The target was putative Fe(2+) transport protein A from Helicobacter.

Target sequence: MTLNEAIKDKVYEIVEIANCDEALKKRFLSFGIHEGVQCILLHYSMKKATLSVKINRIQVALRSHEAQYLVIKESV

Starting antibody Fv, numbered sequentially along each chain: VH: QVQLVQSGAEVKKPGASVKVSCKASGYTFTSQNIEWVRQAPRQGLEWMGEIFPKSGTTRLNQKFKDRVTMTRDTSTSTVYMELSSLRSEDTAVYYCARDYILIVLAYWGQGTLVTVSS VL: DIVMTQTPLSLSVTPGQPASISCRSSQSLERGDVIGQLYWYLHKPGQPPQLLIYEASNRASGVPDRFSGSGSGTDFTLKISRVEAEDVGVYYCMQAGPHMLTFGGGTKVEIK

This is the structural model for those sequences.
């Protein structure tokens, strides 16, 4: 499943960053987003197609189309 | 239940290295970052860096990047912090601390006093 | 690098009176798509630091409700509604950003 499909306030682990363009991959790495990192969906705005996500000790705003490249599994 | 148990106090000479261990128990060792923080006498807290035990990936304070090495041994649930080229200003209590589900520095070890004297 | 400035440097408080500690960051913790997180720790003599407040306003487990945190952007506050003897120690704010954790200089709280 991808981060777009996360349940709010549930803890997930990123298991794969799917093949995306180099600019997006660099953006993920700059936020400390990598395989093995835990994340929590805080809020999904359908109106703006954006997610507020807690990843690796920071809070990040992601667009829905960016989040589709983050493959996740339930952590606990 | 969660415990971080650090190695004992050390006395070192300038120019030497010190390696402090931090053994974790009571949680899934690979799932949470371990941070290292120090405090020199009469000074504040200073973050040194972190390690993610699952991957071994580290993120280091630039101040220490050339002198600090952080490693882990997943078979013993232990992280290590090694500081080289010691100076008298490196005299401090060194803490390891564990994050908890993205809550930073949630649980702390007991601290390890390192004294650097000539 | 973000600098965290705490005021006051020390407080001497009569038991039962309120205390307020300010923490100011040199840059907003809310920058573009990233929101850095603000924490408060208490370092009592002879003990390791303990977490009081995470993410500006959330009390950690076991922390009494006389402690409260607030603020956003560059300005953050820790309040103790009624200071007790066990609250003595040095209080630190800390920002958690994408690259670093940065502590404030500390605020020593004493009982008068």
């Amino acid at each position: 499943m991808t981060l777009n499909e996360a349940i709010k306030d549930k803890v997930y682990e990123i298991v794969e960053i799917a093949n995306c363009d180099e600019a997006l991959k660099k953006r993920f790495l700059s936020f400390g987003i990598h395989e093995g990192v835990q994340c929590i969906l805080l809020h999904y705005s359908m109106k703006k197609a954006t997610l507020s996500v807690k990843i690796n000790r920071i809070q990040v705003a992601l667009r829905s189309h960016e989040a589709q490249y983050l493959v996740i599994k339930e952590s606990v | 239940q969660v415990q971080l148990v650090q190695s004992g106090a050390e006395v070192k000479k300038p120019g030497a290295s010190v390696k402090v261990s931090c053994k974790a128990s009571g949680y899934t060792f690979t799932s949470q970052n371990i941070e290292w923080v120090r405090q020199a006498p009469r000074q504040g807290l200073e973050w040194m860096g972190e390690i993610f035990p699952k991957s071994g990936t580290t993120r280091l304070n630039q101040k220490f990047k050339d002198r600090v090495t952080m490693t882990r041994d997943t078979s013993t649930s232990t992280v290590y912090m090694e500081l080289s080229s010691l100076r008298s200003e490196d005299t401090a209590v060194y803490y390891c601390a564990r994050d908890y589900i993205l809550i930073v520095l949630a649980y702390w070890g007991q601290g390890t006093l390192v004294t650097v004297s000539s | 690098d973000i600098v965290m400035t705490q005021t006051p440097l020390s407080l001497s408080v009569t038991p039962g009176q309120p205390a307020s500690i300010s923490c100011r960051s040199s840059q907003s913790l809310e920058r573009g798509d990233v929101i850095g997180q603000l924490y408060w720790y208490l370092h009592k003599p002879g003990q390791p630091p303990q977490l009081l407040i995470y993410e500006a306003s959330n009390r950690a487990s076991g922390v009494p409700d006389r402690f409260s945190g607030s603020g956003s952007g560059t300005d953050f506050t820790l309040k103790i509604s009624r200071v007790e003897a066990e609250d003595v120690g040095v209080y630190y704010c800390m920002q958690a950003g994408p690259h670093m954790l940065t502590f404030g200089g500390g605020t020593k709280v004493e009982i008068k």

Nothing was measured experimentally; all structures and binding effects are computational predictions.

## Round 1: VH 52 and 55

With F52W and S55T in VH CDR-H2, predicted binding was improved, and both were kept. The phenylalanine had rested against target H34 and G36; the larger indole also reached V37. VH T55 only grazed target E35. Nearby, VH E35 gained a salt bridge to target R57, and the hydrogen bond to target Q38 passed from VH Q32 to the VH S31 backbone. Broader aromatic packing may have helped, but neither substitution was tested alone.

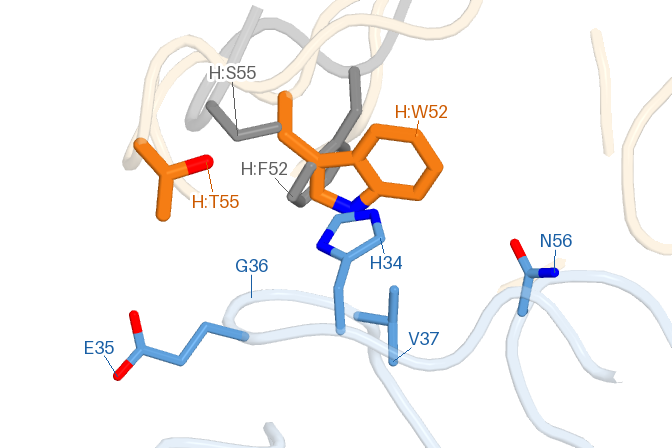
VH F52W and S55T beside target H34, E35, G36 and V37, with old side chains gray, new ones orange and target residues blue. Dashes in these pictures mark polar contacts in a single prediction; the text counts only contacts that most of the models share.

## Round 2: VL 98

VL P98D, in CDR-L3, was predicted to be severely damaging. Proline had packed against target F31 and I58 while its backbone hydrogen-bonded to N56. The variant could not be placed reliably, but a carboxylate would plausibly be costly to bury against that hydrophobic patch.

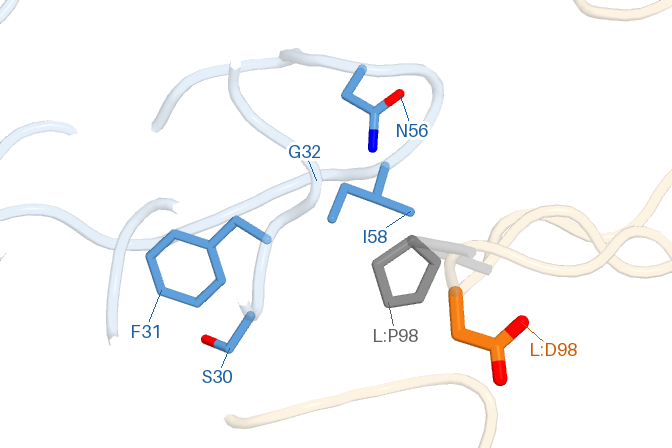
VL P98D overlaid on the earlier pose, near target F31, N56 and I58.

## Round 3: VH 55 and VL 98

The modelled interface deteriorated sharply with VH T55K and VL P98V. Lysine formed a salt bridge with target E35, and valine still met target F31 and I58, although its backbone bonded to R57 instead of N56. VH W52 lost target V37. Proline's rigidity may have mattered more than hydrophobicity alone, though the lysine could share the blame.

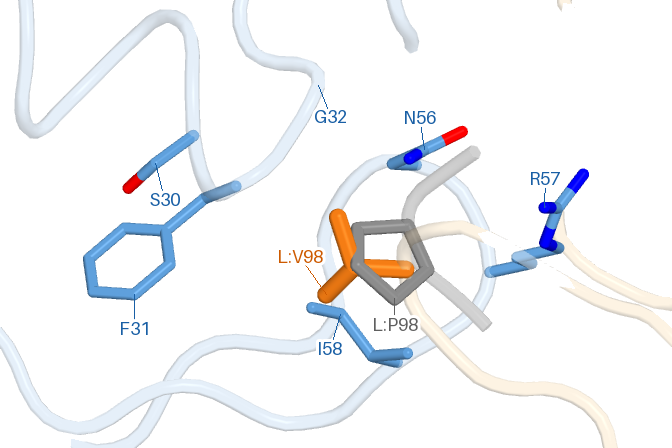
VL P98V with target F31, N56, R57 and I58.

## Round 4: VH 55 and VL 99

VH T55N with VL H99F left predicted binding essentially unchanged, and neither was kept. Asparagine remained peripheral, brushing target H34 and E35. Phenylalanine traded histidine's hydrogen bond to the target S30 backbone for packing against S30 and G32, perhaps an even exchange.

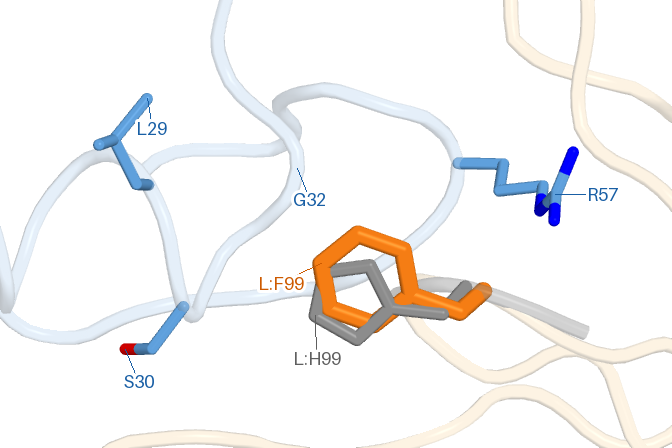
VL H99F near target L29, S30 and G32.

## Round 5: VL 98

The predicted effect of VL P98T was strongly negative. No dependable binding geometry emerged. Threonine is uncharged, so the aspartate's charge was probably not the whole problem in round 2; losing the proline ring against target F31 and I58 would fit both results.

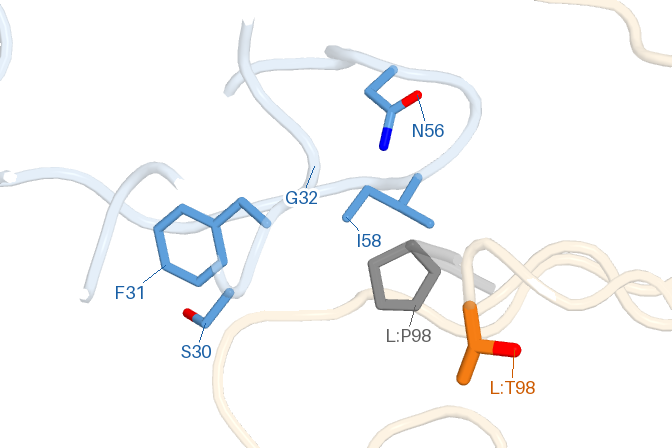
VL P98T superimposed on the earlier pose, beside target F31, N56 and I58.

## Round 6: VL 101

Predicted binding was reduced by VL L101D. Leucine had lain against target R57, and aspartate formed a salt bridge with it instead. However, hydrogen bonds from the VL G97 backbone to target R57 and from VH R59 to target N56 disappeared. With VH E35 and E50 already pairing with that arginine, another acid probably offered less than the packing it replaced.

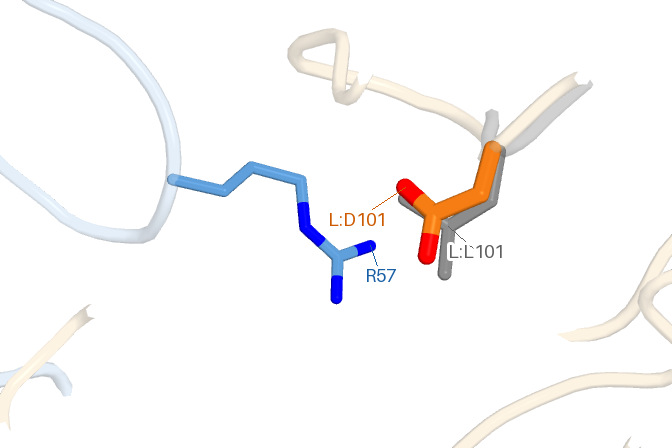
VL L101D beside target R57.

## Round 7: VH 57

VH T57I was predicted to be advantageous and joined the best design so far. Both side chains packed against target H34, so the partner stayed the same. Isoleucine presumably gave the imidazole ring a fuller nonpolar surface on CDR-H2.

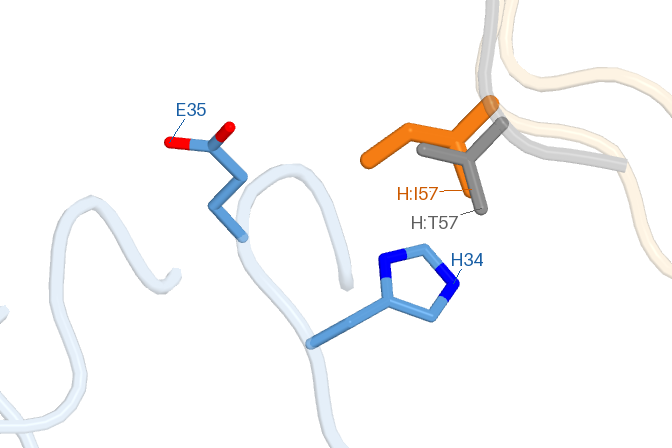
VH T57I with target H34 and E35.

## Round 8: VH 101, VL 36 and 100

Together, VH I101T, VL G36H and VL M100T were predicted to be tolerated, without a gain, and were not adopted. In CDR-H3, threonine kept isoleucine's contact with target V11 and added Q38. VL positions 36 and 100 only skimmed target I58 and R57, respectively, before and after, which may explain their apparent indifference.

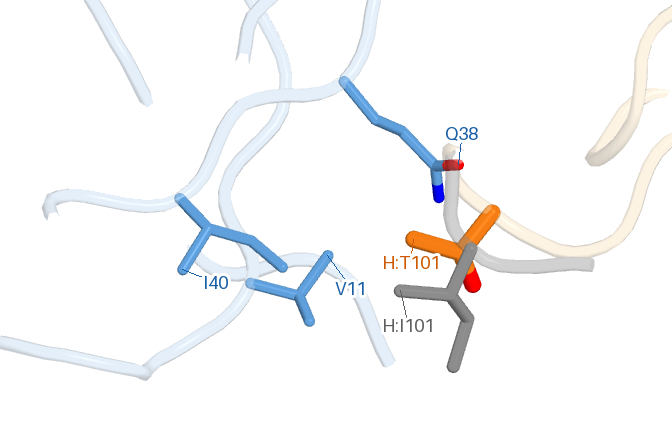
VH I101T near target V11, Q38 and I40.

## Round 9: VH 31 and 32, VL 100

The modelled interface improved with VH S31P, VH Q32D and VL M100T, and all were carried forward. Serine had scarcely reached target Q38, whereas proline packed against both E13 and Q38 and may have stiffened CDR-H1. VH D32 and VL T100 stayed marginal, near target Q38 and R57. The contacts pointed to proline, but its contribution was not isolated.

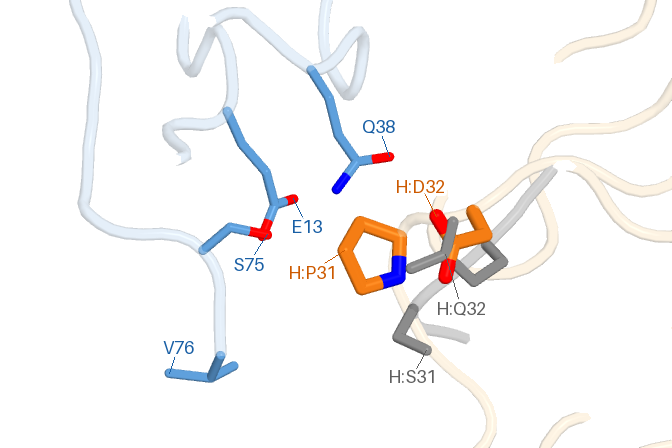
VH S31P and Q32D near target E13 and Q38.

## Round 10: VH 101

Tried alone, VH I101T left predicted binding about the same and was not retained. Threonine packed against target V11 as isoleucine had, suggesting that a smaller beta-branched side chain sufficed there.

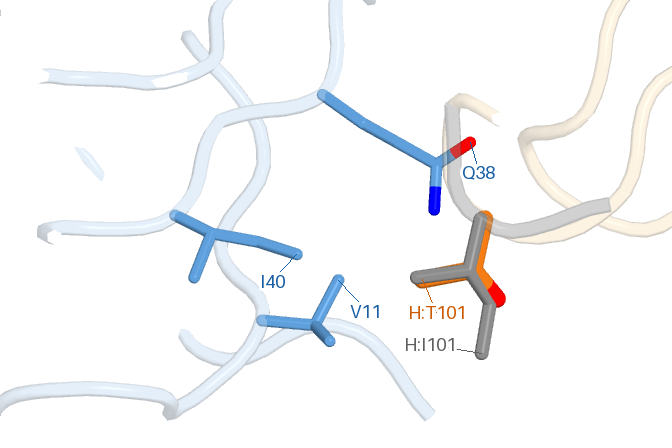
VH I101T with target V11, Q38 and I40.

## Round 11: VH 102 and VL 97

VH L102Y with VL G97E had a negative predicted effect. The CDR-H3 leucine had nestled among target Q38, C39, I40, K54, N56 and R57. Tyrosine retained only I40 and K54, adding a hydrogen bond to the latter. Glutamate preserved glycine's backbone bond to target R57. A poorly fitting ring seemed the likelier cause, although losing glycine could also have strained CDR-L3.

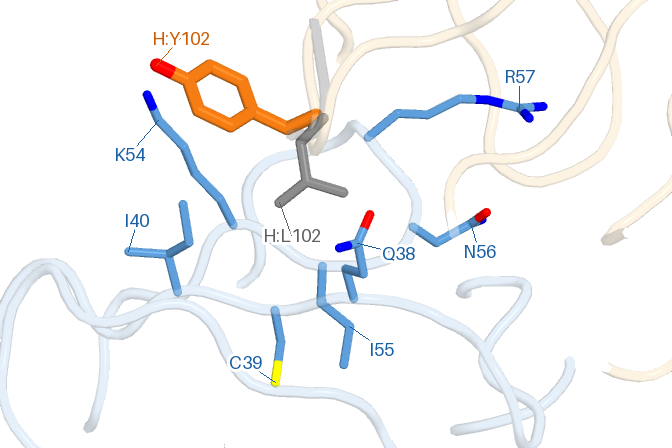
VH L102Y among target Q38, C39, I40, K54, N56 and R57.

## Round 12: VL 35, 55 and 98

Predicted binding was greatly reduced by VL I35N, E55W and P98Y. The original residues had supplied backbone pairing with target Q59, a salt bridge to K54 and packing against F31 and I58. The variant gave no trustworthy placement to inspect, though earlier rounds suggested that losing proline could have been enough.

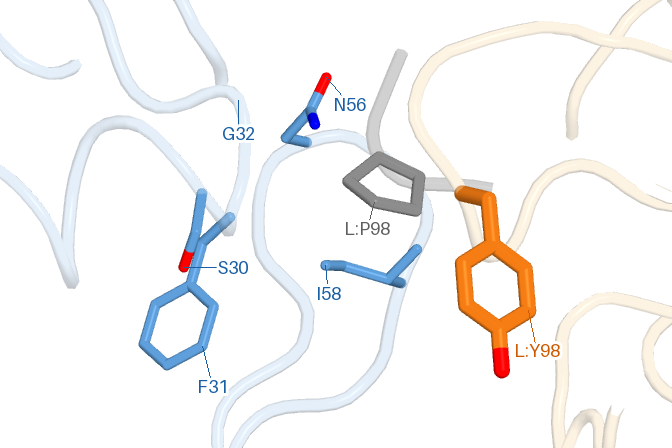
VL P98Y laid over the earlier pose, near target F31, N56 and I58.

## Round 13: VH 57 and VL 35

Combining VH I57S with VL I35F was predicted to be highly damaging. Serine lost the contact with target H34, consistent with round 7's preference for nonpolar bulk. Phenylalanine maintained the backbone bond and packing with target Q59, but neighbouring VL V34 lost target I58. Either substitution could have contributed.

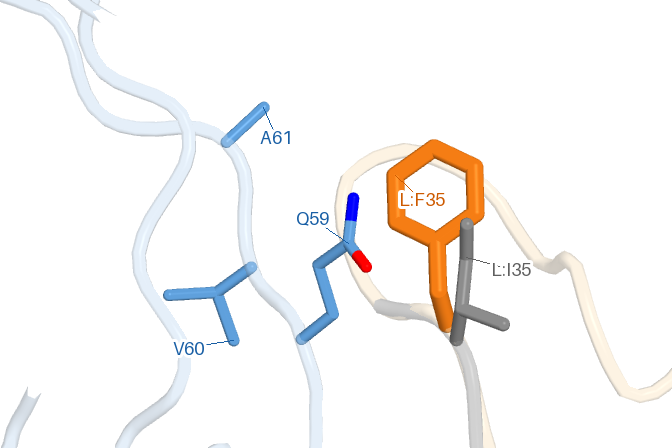
VL I35F beside target Q59, V60 and A61.

## Round 14: VH 31 and VL 98

For VH P31Y with VL P98A, the predicted effect was strongly negative. These removed the prolines that had met target E13 and Q38 on the VH side and F31 and I58 on the VL side. With the resulting pose uncertain and VL P98 already so sensitive, little could be inferred about tyrosine itself.

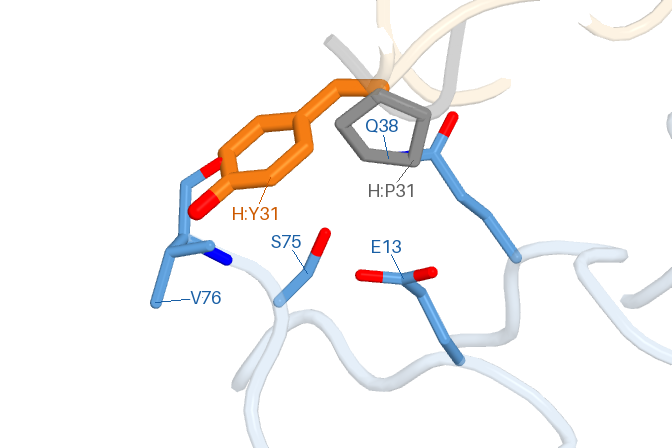
VH P31Y overlaid on the earlier pose, beside target E13 and Q38.

## Round 15: VL 35, 96 and 97

VL I35Q, A96Y and G97R greatly reduced predicted binding. Isoleucine had lain along target Q59, while alanine packed against target R57 and glycine's backbone bonded to it. No reliable arrangement was found for the variant. Extra bulk and positive charge beside R57 were plausible causes, but remained conjecture.

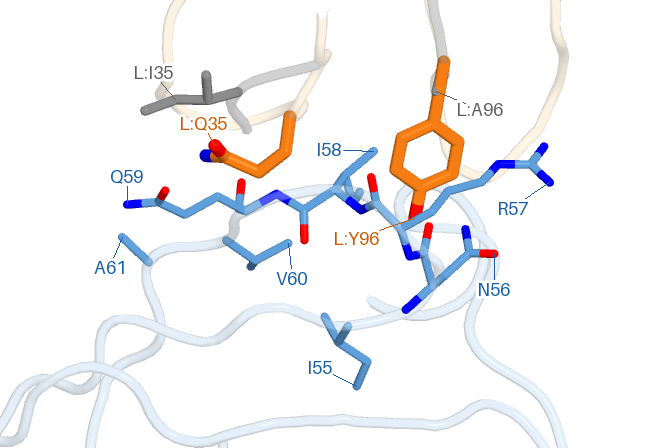
VL I35Q and A96Y superimposed on the earlier pose, along target R57, I58 and Q59.

## Round 16: VL 33 and 55

With VL D33M and E55Q, the modelled interface deteriorated markedly. Methionine kept the backbone bond to target A61 and packed against R27 and F31, but gave up the R27 salt bridge. Glutamine lost the bridge to target K54, and VH R59 lost its hydrogen bonds to target G32 and N56. Neutral side chains apparently could not replace the charge pairing, though the individual costs were unresolved.

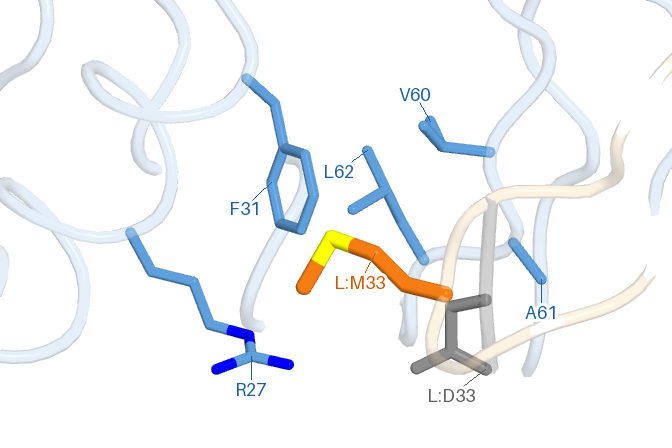
VL D33M near target R27, F31 and A61.

## Round 17: VH 31 and 52

VH P31N and W52Y were together predicted to be very damaging. Asparagine lost proline's packing against target E13 and hardly reached Q38. Tyrosine packed against target G36 and bonded to its backbone, but abandoned the indole's contacts with H34 and V37. The new hydrogen bond seemingly did not repay the lost packing.

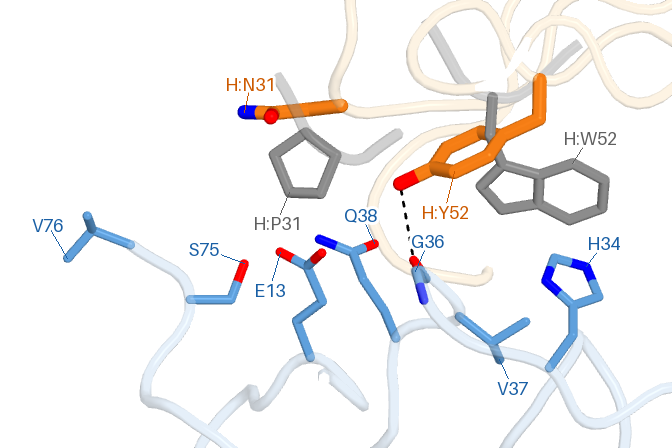
VH W52Y and P31N with target E13, H34, G36, V37 and Q38.

## The resulting design

The best design overall came from round 9, with predicted binding greatly improved over the start. It carried VH S31P, Q32D, F52W, S55T and T57I, plus VL M100T.

Final sequences: VH: QVQLVQSGAEVKKPGASVKVSCKASGYTFTPDNIEWVRQAPRQGLEWMGEIWPKTGITRLNQKFKDRVTMTRDTSTSTVYMELSSLRSEDTAVYYCARDYILIVLAYWGQGTLVTVSS VL: DIVMTQTPLSLSVTPGQPASISCRSSQSLERGDVIGQLYWYLHKPGQPPQLLIYEASNRASGVPDRFSGSGSGTDFTLKISRVEAEDVGVYYCMQAGPHTLTFGGGTKVEIK

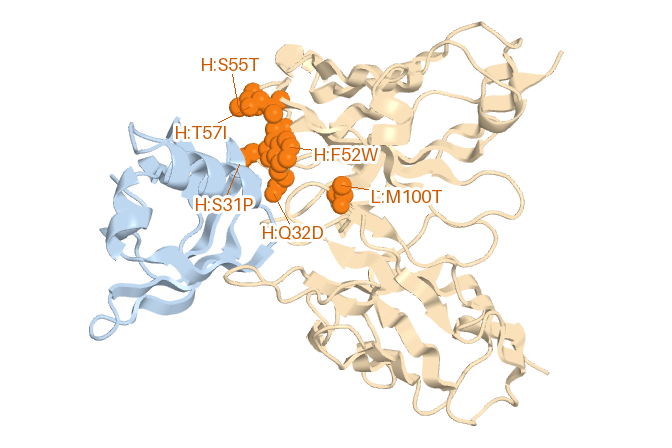
The whole final complex, with the target pale blue, the binder pale orange and side chains that differ from the start as orange spheres.

## What this target wants

The predictions favored nonpolar packing around target H34 and V37, supplied by VH I57 and W52, with isoleucine the only gain demonstrated alone. The preferred combinations also had proline at VH 31 against target E13 and Q38, and leucine at VH 102 between the target segments bearing I40 and K54. Proline at VL 98, against target F31 and I58, was the clearest residue to preserve: every variant replacing it fared far worse.

The target's basic residues were best met in the models by acids: VL D33 for R27, VL E55 for K54, and VH E35 and E50 for R57. That arginine also favored leucine over aspartate at VL 101, and probably small neighbours at VL 96 and 97. VL D33 and I35 added backbone pairing with target A61 and Q59.

VH 101 accepted threonine, and VH 55 and VL 36, 99 and 100 showed some latitude in combination. The predictions argued against neutralizing both VL acids, crowding target R57, or trading close packing for a new salt bridge or hydrogen bond.